The binder covers a surface of a BrnT family toxin from Alphaproteobacteria made up of several strands, a short helix with the loop that follows it, and the C-terminal tail. It is a nanobody, and it meets this largely hydrophobic surface with all three CDRs and part of its framework. Every structure and binding change described here is a computed prediction, not a measurement. Residues are numbered sequentially along each chain, without an antibody numbering scheme.

Target sequence: MALAAGGGYGDDTHAACPGWLAERICRNNFVVTTRFEWDPAKAASNLRKHGIGFESAVRVFADPFLLTAPDRVEGGELRWKAIGSIGDIAVLLVVHTITERDEDGREIEIVRIISARRADRTERRRYERESRPFRR

Starting nanobody: QVQLQESGGGLVQPGGSLRLSCAASGLTSSLYTRSWYRQAPGKERELVATTFSVGDITQYADSVKGRFTISRDNAKNTVSLQMNSLKPEDTAVYYCNLKALGRRGQYEYWGQGTQVTVSS

In silico complex, binder last:
């Protein structure tokens, strides 16, 4: 999955509600589009430092055993850490944000990748323990 | 509140086919996995297949690869499991699962299960 940028819907479904009505009735019925983004310079630095491309790192979000937890607030942004597998290749720790953006009346969720590295021994053990009941 | 409803289970002969469906309601996140798990008598629940809400990412247990196909219908918020070439070893209660990631964390939901029995 390489859905960086452009993963949104191409229709006007969110614009179907009149503005005054949308704030009271339609807000909870909007289909939210998710987009993955990152700073290319940070992606290049991360690849040099950790050997992990952000295109690969987003694959952790497709892992049904993904573990997430708050990391810290930095620069006014809440950061999350996600521990998940990319197939049979590796268990990664990915630091990211999730924010909301309004684009042309559409609600878009933005997952911005900050860093990605292989999980260390302790992190991998936790991931394996939490998923163990469901694996054969 | 997300609710999941399974359908499509039943009794089928070896070599037969069944199609399971799982409809979701109340979903407010666009980032999630939809999965099928199964639990045979006396065994632990195991992952069978999963699909991601974005892109065409799917995963299958080795024991079902080539026989089962997971698919989703985003317009109906439904995920399906096409099960072909069924074997007695596929007999189990099948559960659908949804794990969503949102701005406030991760949420997990389970259906009540549907029985699949493969017997002559």

## Variant 1: F52L

F52, in CDR2, lies against target F36, F61 and A62. Swapping in F52L is predicted to give a much stronger binder, and this becomes the working design. L52 keeps only the A62 contact, while binder L31 gains target F36. Binder T33 loses target P64, and binder W110 loses target F134. The smaller side chain may let CDR1 settle closer, but the contacts do not clearly explain the gain.

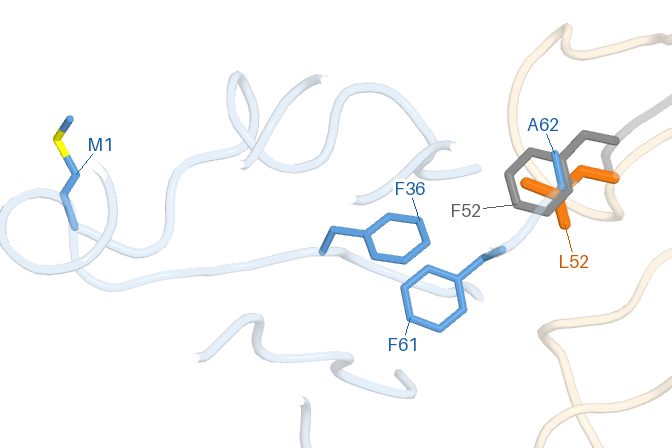
F52L near target F36, F61 and A62, with the old side chain gray, the new one orange and target residues blue. Each close-up shows one of several predicted models, with close polar atoms joined by dashes; the text counts only contacts that most of the models share.

## Variant 2: S35L

S35, in CDR1, only grazes target P64. The S35L variant's predicted affinity falls sharply, and the edit is dropped. No reliable binding pose emerges, possibly because there is too little room for leucine beside P64.

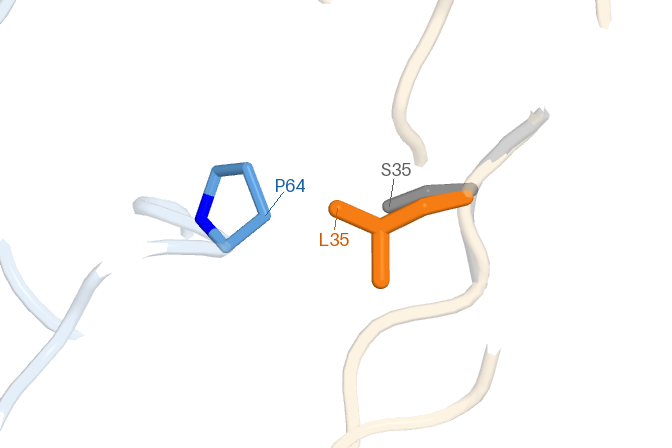
S35L laid onto the working design's pose, near target P64.

## Variant 3: G55S

G55, in CDR2, makes marginal contact with target Y9. The prediction for G55S is much worse, so glycine stays. S55 finds no stable partner and the binder shifts, losing a hydrogen bond from its S30 to target T34 and the contact of its E46 with target R136. A small polar group may offer nothing to offset that disturbance.

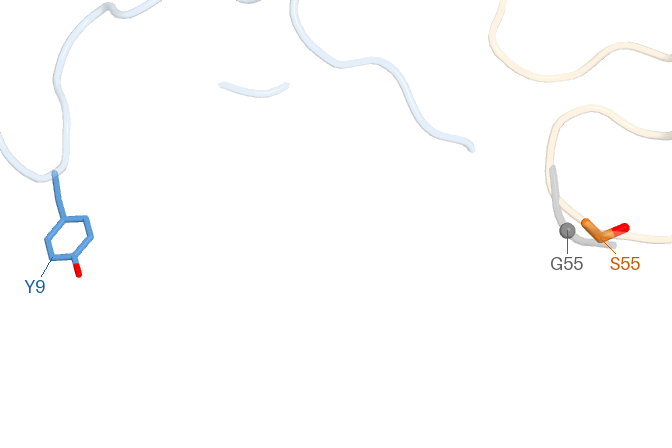
G55S near target Y9.

## Variant 4: G55I

The same glycine, at the edge of target Y9, becomes isoleucine. Swapping in G55I is expected to leave binding about as strong, and the working design is unchanged. I55 reaches target F36, but the pose moves, and binder S30 and K99 lose hydrogen bonds to target E109 and L66, respectively. The hydrophobic gain and polar losses may cancel.

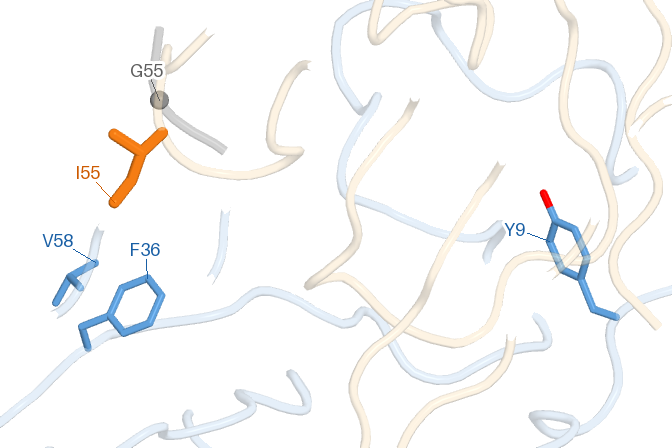
G55I near target Y9, F36 and V58.

## Variant 5: G102F and G105H

In CDR3, G102 brushes target I98 and G105 brushes target W80. This variant's computed affinity drops steeply, and neither edit is kept. The binder has no dependable pose. Two rings may crowd the loop or restrict its backbone, though their effects cannot be separated.

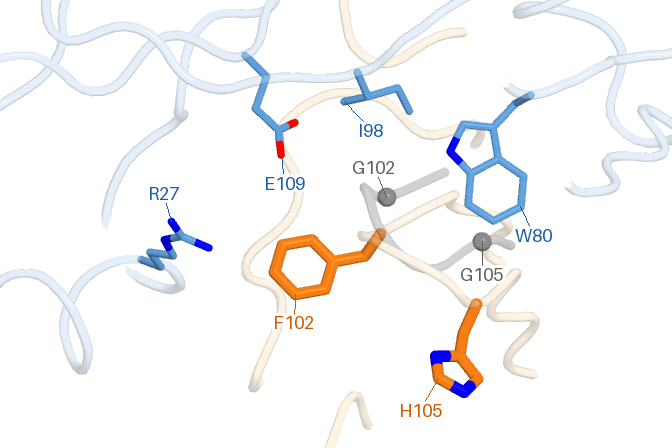
G102F and G105H laid onto the working design's pose, near target W80, I98 and E109.

## Variant 6: T33F and T50S

T33 in CDR1 rests on target A62, and T50 in CDR2 on target P64. Together, T33F and T50S are predicted to be far worse and are discarded. No convincing complex forms. Phenylalanine may be too large for this close approach, or serine may remove useful packing against the proline.

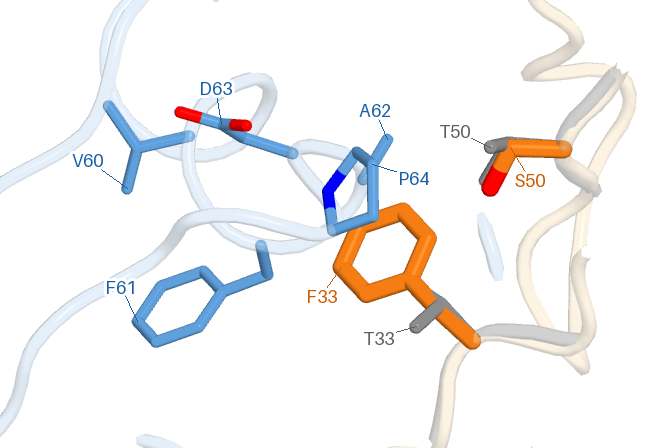
T33F and T50S laid onto the working design's pose, near target A62, D63 and P64.

## Variant 7: L31N

L31, in CDR1, sits against target T34, F36 and F61. Swapping in L31N gives a much weaker binder in the prediction, so leucine stays. The pose becomes uncertain. Asparagine is similar in size but polar, and its amide is probably a poor match for the two aromatic rings.

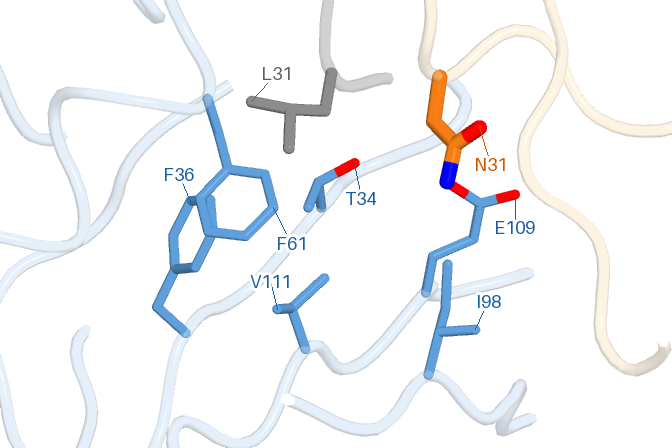
L31N near target T34, F36 and F61.

## Variant 8: G55L and T58I

Both edits are in CDR2, where G55 skims target Y9 and T58 has no consistent target contact. The variant's predicted affinity increases, and it becomes the working design. In a shifted pose, L55 meets target F36 and binder I57 gains target R59, while I58 still has no steady partner. Hydrophobic packing at position 55 may help, but isoleucine reached F36 without a net gain, and neither edit is tested alone.

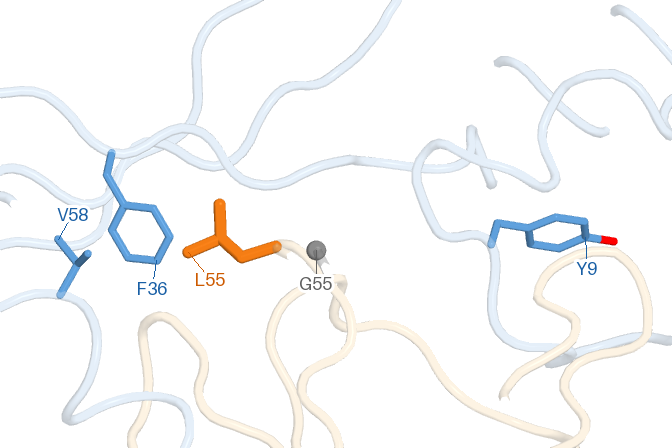
G55L near target Y9, F36 and V58.

## Variant 9: G26F

G26, in CDR1, lightly contacts target A5, G6 and G7. The computed verdict on G26F is worse, and it is set aside. F26 reaches target I25 and the pose shifts. The new contact does not explain the decline, which may reflect lost glycine flexibility or the displacement of the binder.

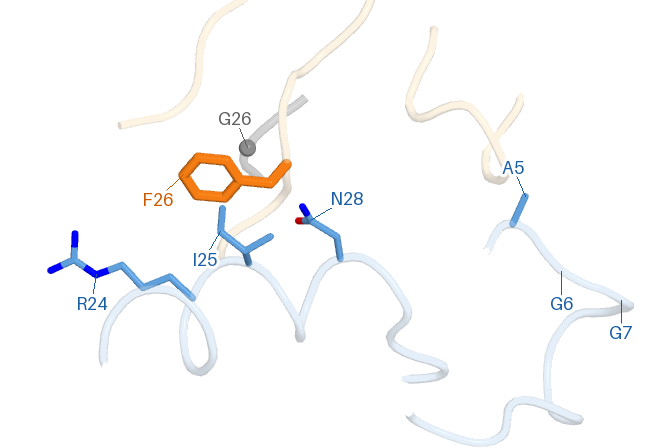
G26F near target A5, G6, G7 and I25.

## Variant 10: L52F and L101Y

At this stage, L52 in CDR2 touches target F61 and A62, and L101 in CDR3 touches target F61 and I98. Swapping in L52F and L101Y is predicted to strengthen binding, and both carry forward. The pose shifts, and the restored F52 adds target F36. Y101 contacts target F61, L66, T68, H96 and I98, and hydrogen bonds to H96.

Tyrosine plausibly suits this patch because its ring covers nonpolar surface while its hydroxyl finds a polar partner. The reversal at position 52 may contribute, or may be a cost that tyrosine outweighs.

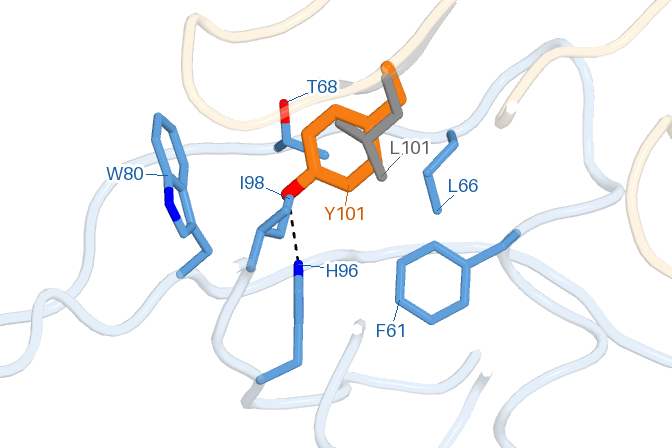
L101Y near target F61, L66, T68, H96 and I98.

## Variant 11: L55F

L55, in CDR2, leans on target F36. The L55F variant's modelled affinity is essentially maintained, and the working design keeps leucine. F55 retains F36 and extends to target V58. The site appears to have room for a ring without rewarding the extra bulk.

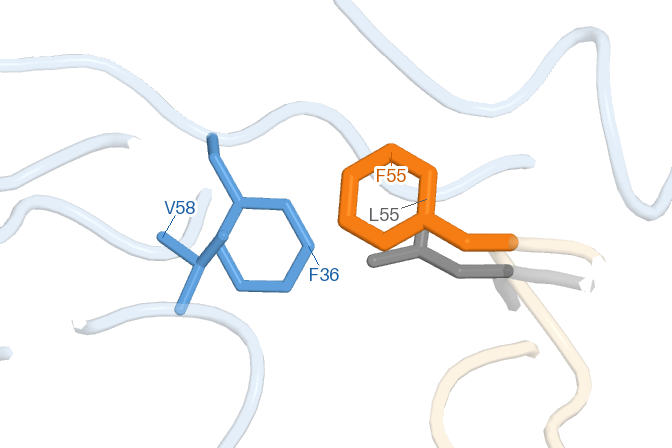
L55F near target F36 and V58.

## Variant 12: G102R and Q106S

In CDR3, G102 lies at the fringe of target I98 and E109, while Q106 hydrogen bonds to target T68 and the backbone of target L66. In a word, the prediction for this pair is neutral, and it is not adopted. R102 forms a salt bridge with E109, but S106 only grazes T68. As the pose shifts, binder R103 gives up its salt bridge with target E100 and gains a backbone hydrogen bond to target W80. These exchanges seem to balance.

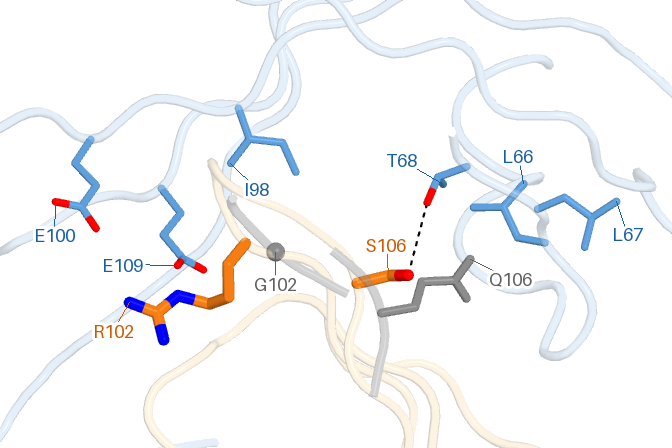
G102R and Q106S near target L66, T68, E100 and E109.

## Variant 13: G102K

G102, still just touching target I98 and E109, now changes alone. Swapping in G102K is expected to leave an equally good binder, so glycine remains. K102 pairs with E109 and the pose shifts. Binder R103 again exchanges target E100 for W80, and binder F52 loses target F36. A positive charge here apparently trades one salt bridge for another.

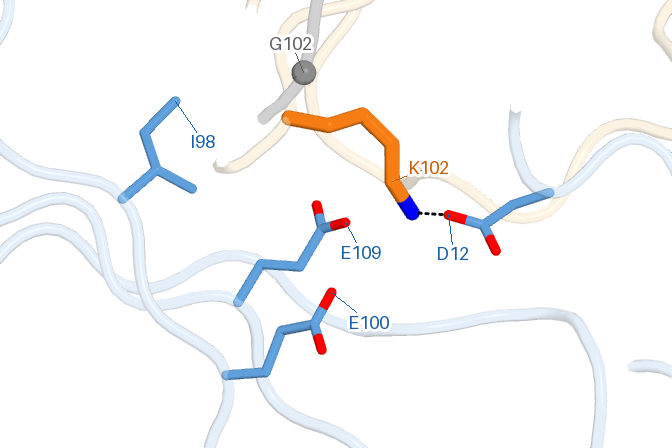
G102K near target I98, E100 and E109.

## Variant 14: T33V and G102P

T33 in CDR1 contacts target A62, and G102 in CDR3 borders target I98 and E109. The variant's predicted affinity decreases greatly, and both edits are rejected. No pose is well defined. Valine removes a hydroxyl with little change in shape, while proline constrains the loop backbone, and either could be responsible.

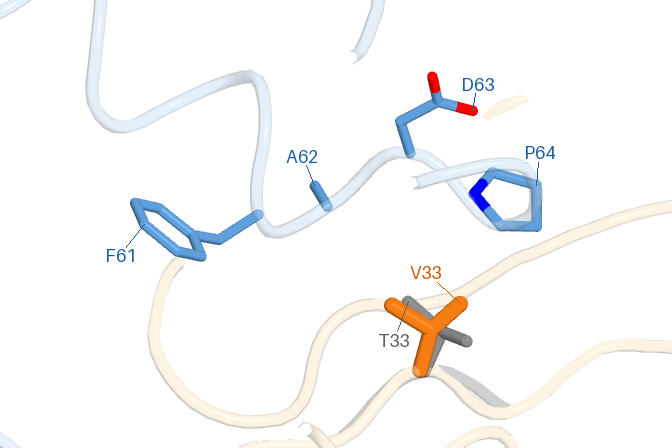
T33V near target F61, A62, D63 and P64.

## Variant 15: S30T and S35R

In CDR1, S30 lies along target V32 and T33 and hydrogen bonds to target T34, while S35 is just within reach of target P64. The pair comes out far worse in the prediction and is not kept. T30 adds hydrogen bonds to target T33 and E109, and R35 bonds to the P64 backbone. However, the pose shifts, and binder Y37, R45 and F52 lose target F65, F134 and F36, respectively. As with leucine, bulk at position 35 may push the surfaces apart, although S30T could also contribute.

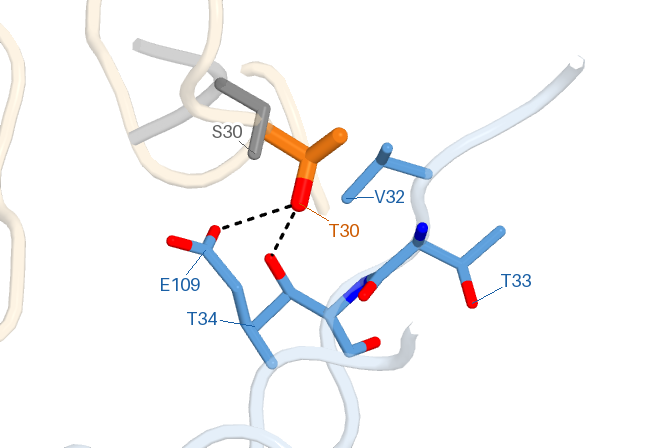
S30T near target V32, T33, T34 and E109.

## What the target favors

The best design is variant 10, which differs from the start by G55L, T58I and L101Y. It has a confidently modelled interface and is predicted to bind much more strongly than the starting nanobody.

Final nanobody: QVQLQESGGGLVQPGGSLRLSCAASGLTSSLYTRSWYRQAPGKERELVATTFSVLDIIQYADSVKGRFTISRDNAKNTVSLQMNSLKPEDTAVYYCNLKAYGRRGQYEYWGQGTQVTVSS

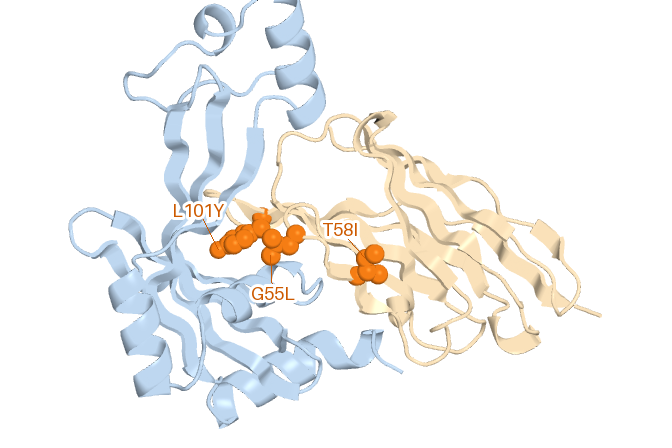
The final complex, with the target pale blue, the binder pale orange and side chains that differ from the start as orange spheres.

The predictions favor hydrophobic cover for target F36, F61 and A62, supplied by leucine at binder position 31, leucine or phenylalanine at 52 depending on context, and a nonpolar side chain at 55. The best design pairs these with tyrosine at 101, which spans target F61, L66, T68 and I98 and hydrogen bonds to H96.

Binder Y37, R45 and L47, never varied, cover target P64, F65 and F134 between them. Polar anchors complete the interface: binder S30 to target T34, binder Q59, K99 and Q106 to the backbone of target A62, P64 and L66, and binder R103 to target E100.

The predictions disfavor large side chains at binder positions 26 and 35, asparagine at 31 and serine at 55. Replacing binder T33, or placing phenylalanine or proline at 102, also looks risky, though these were tested only in pairs. A positive charge at 102 is tolerated without benefit. Added contacts bring no predicted gain when, as here, they displace ones the binder already makes.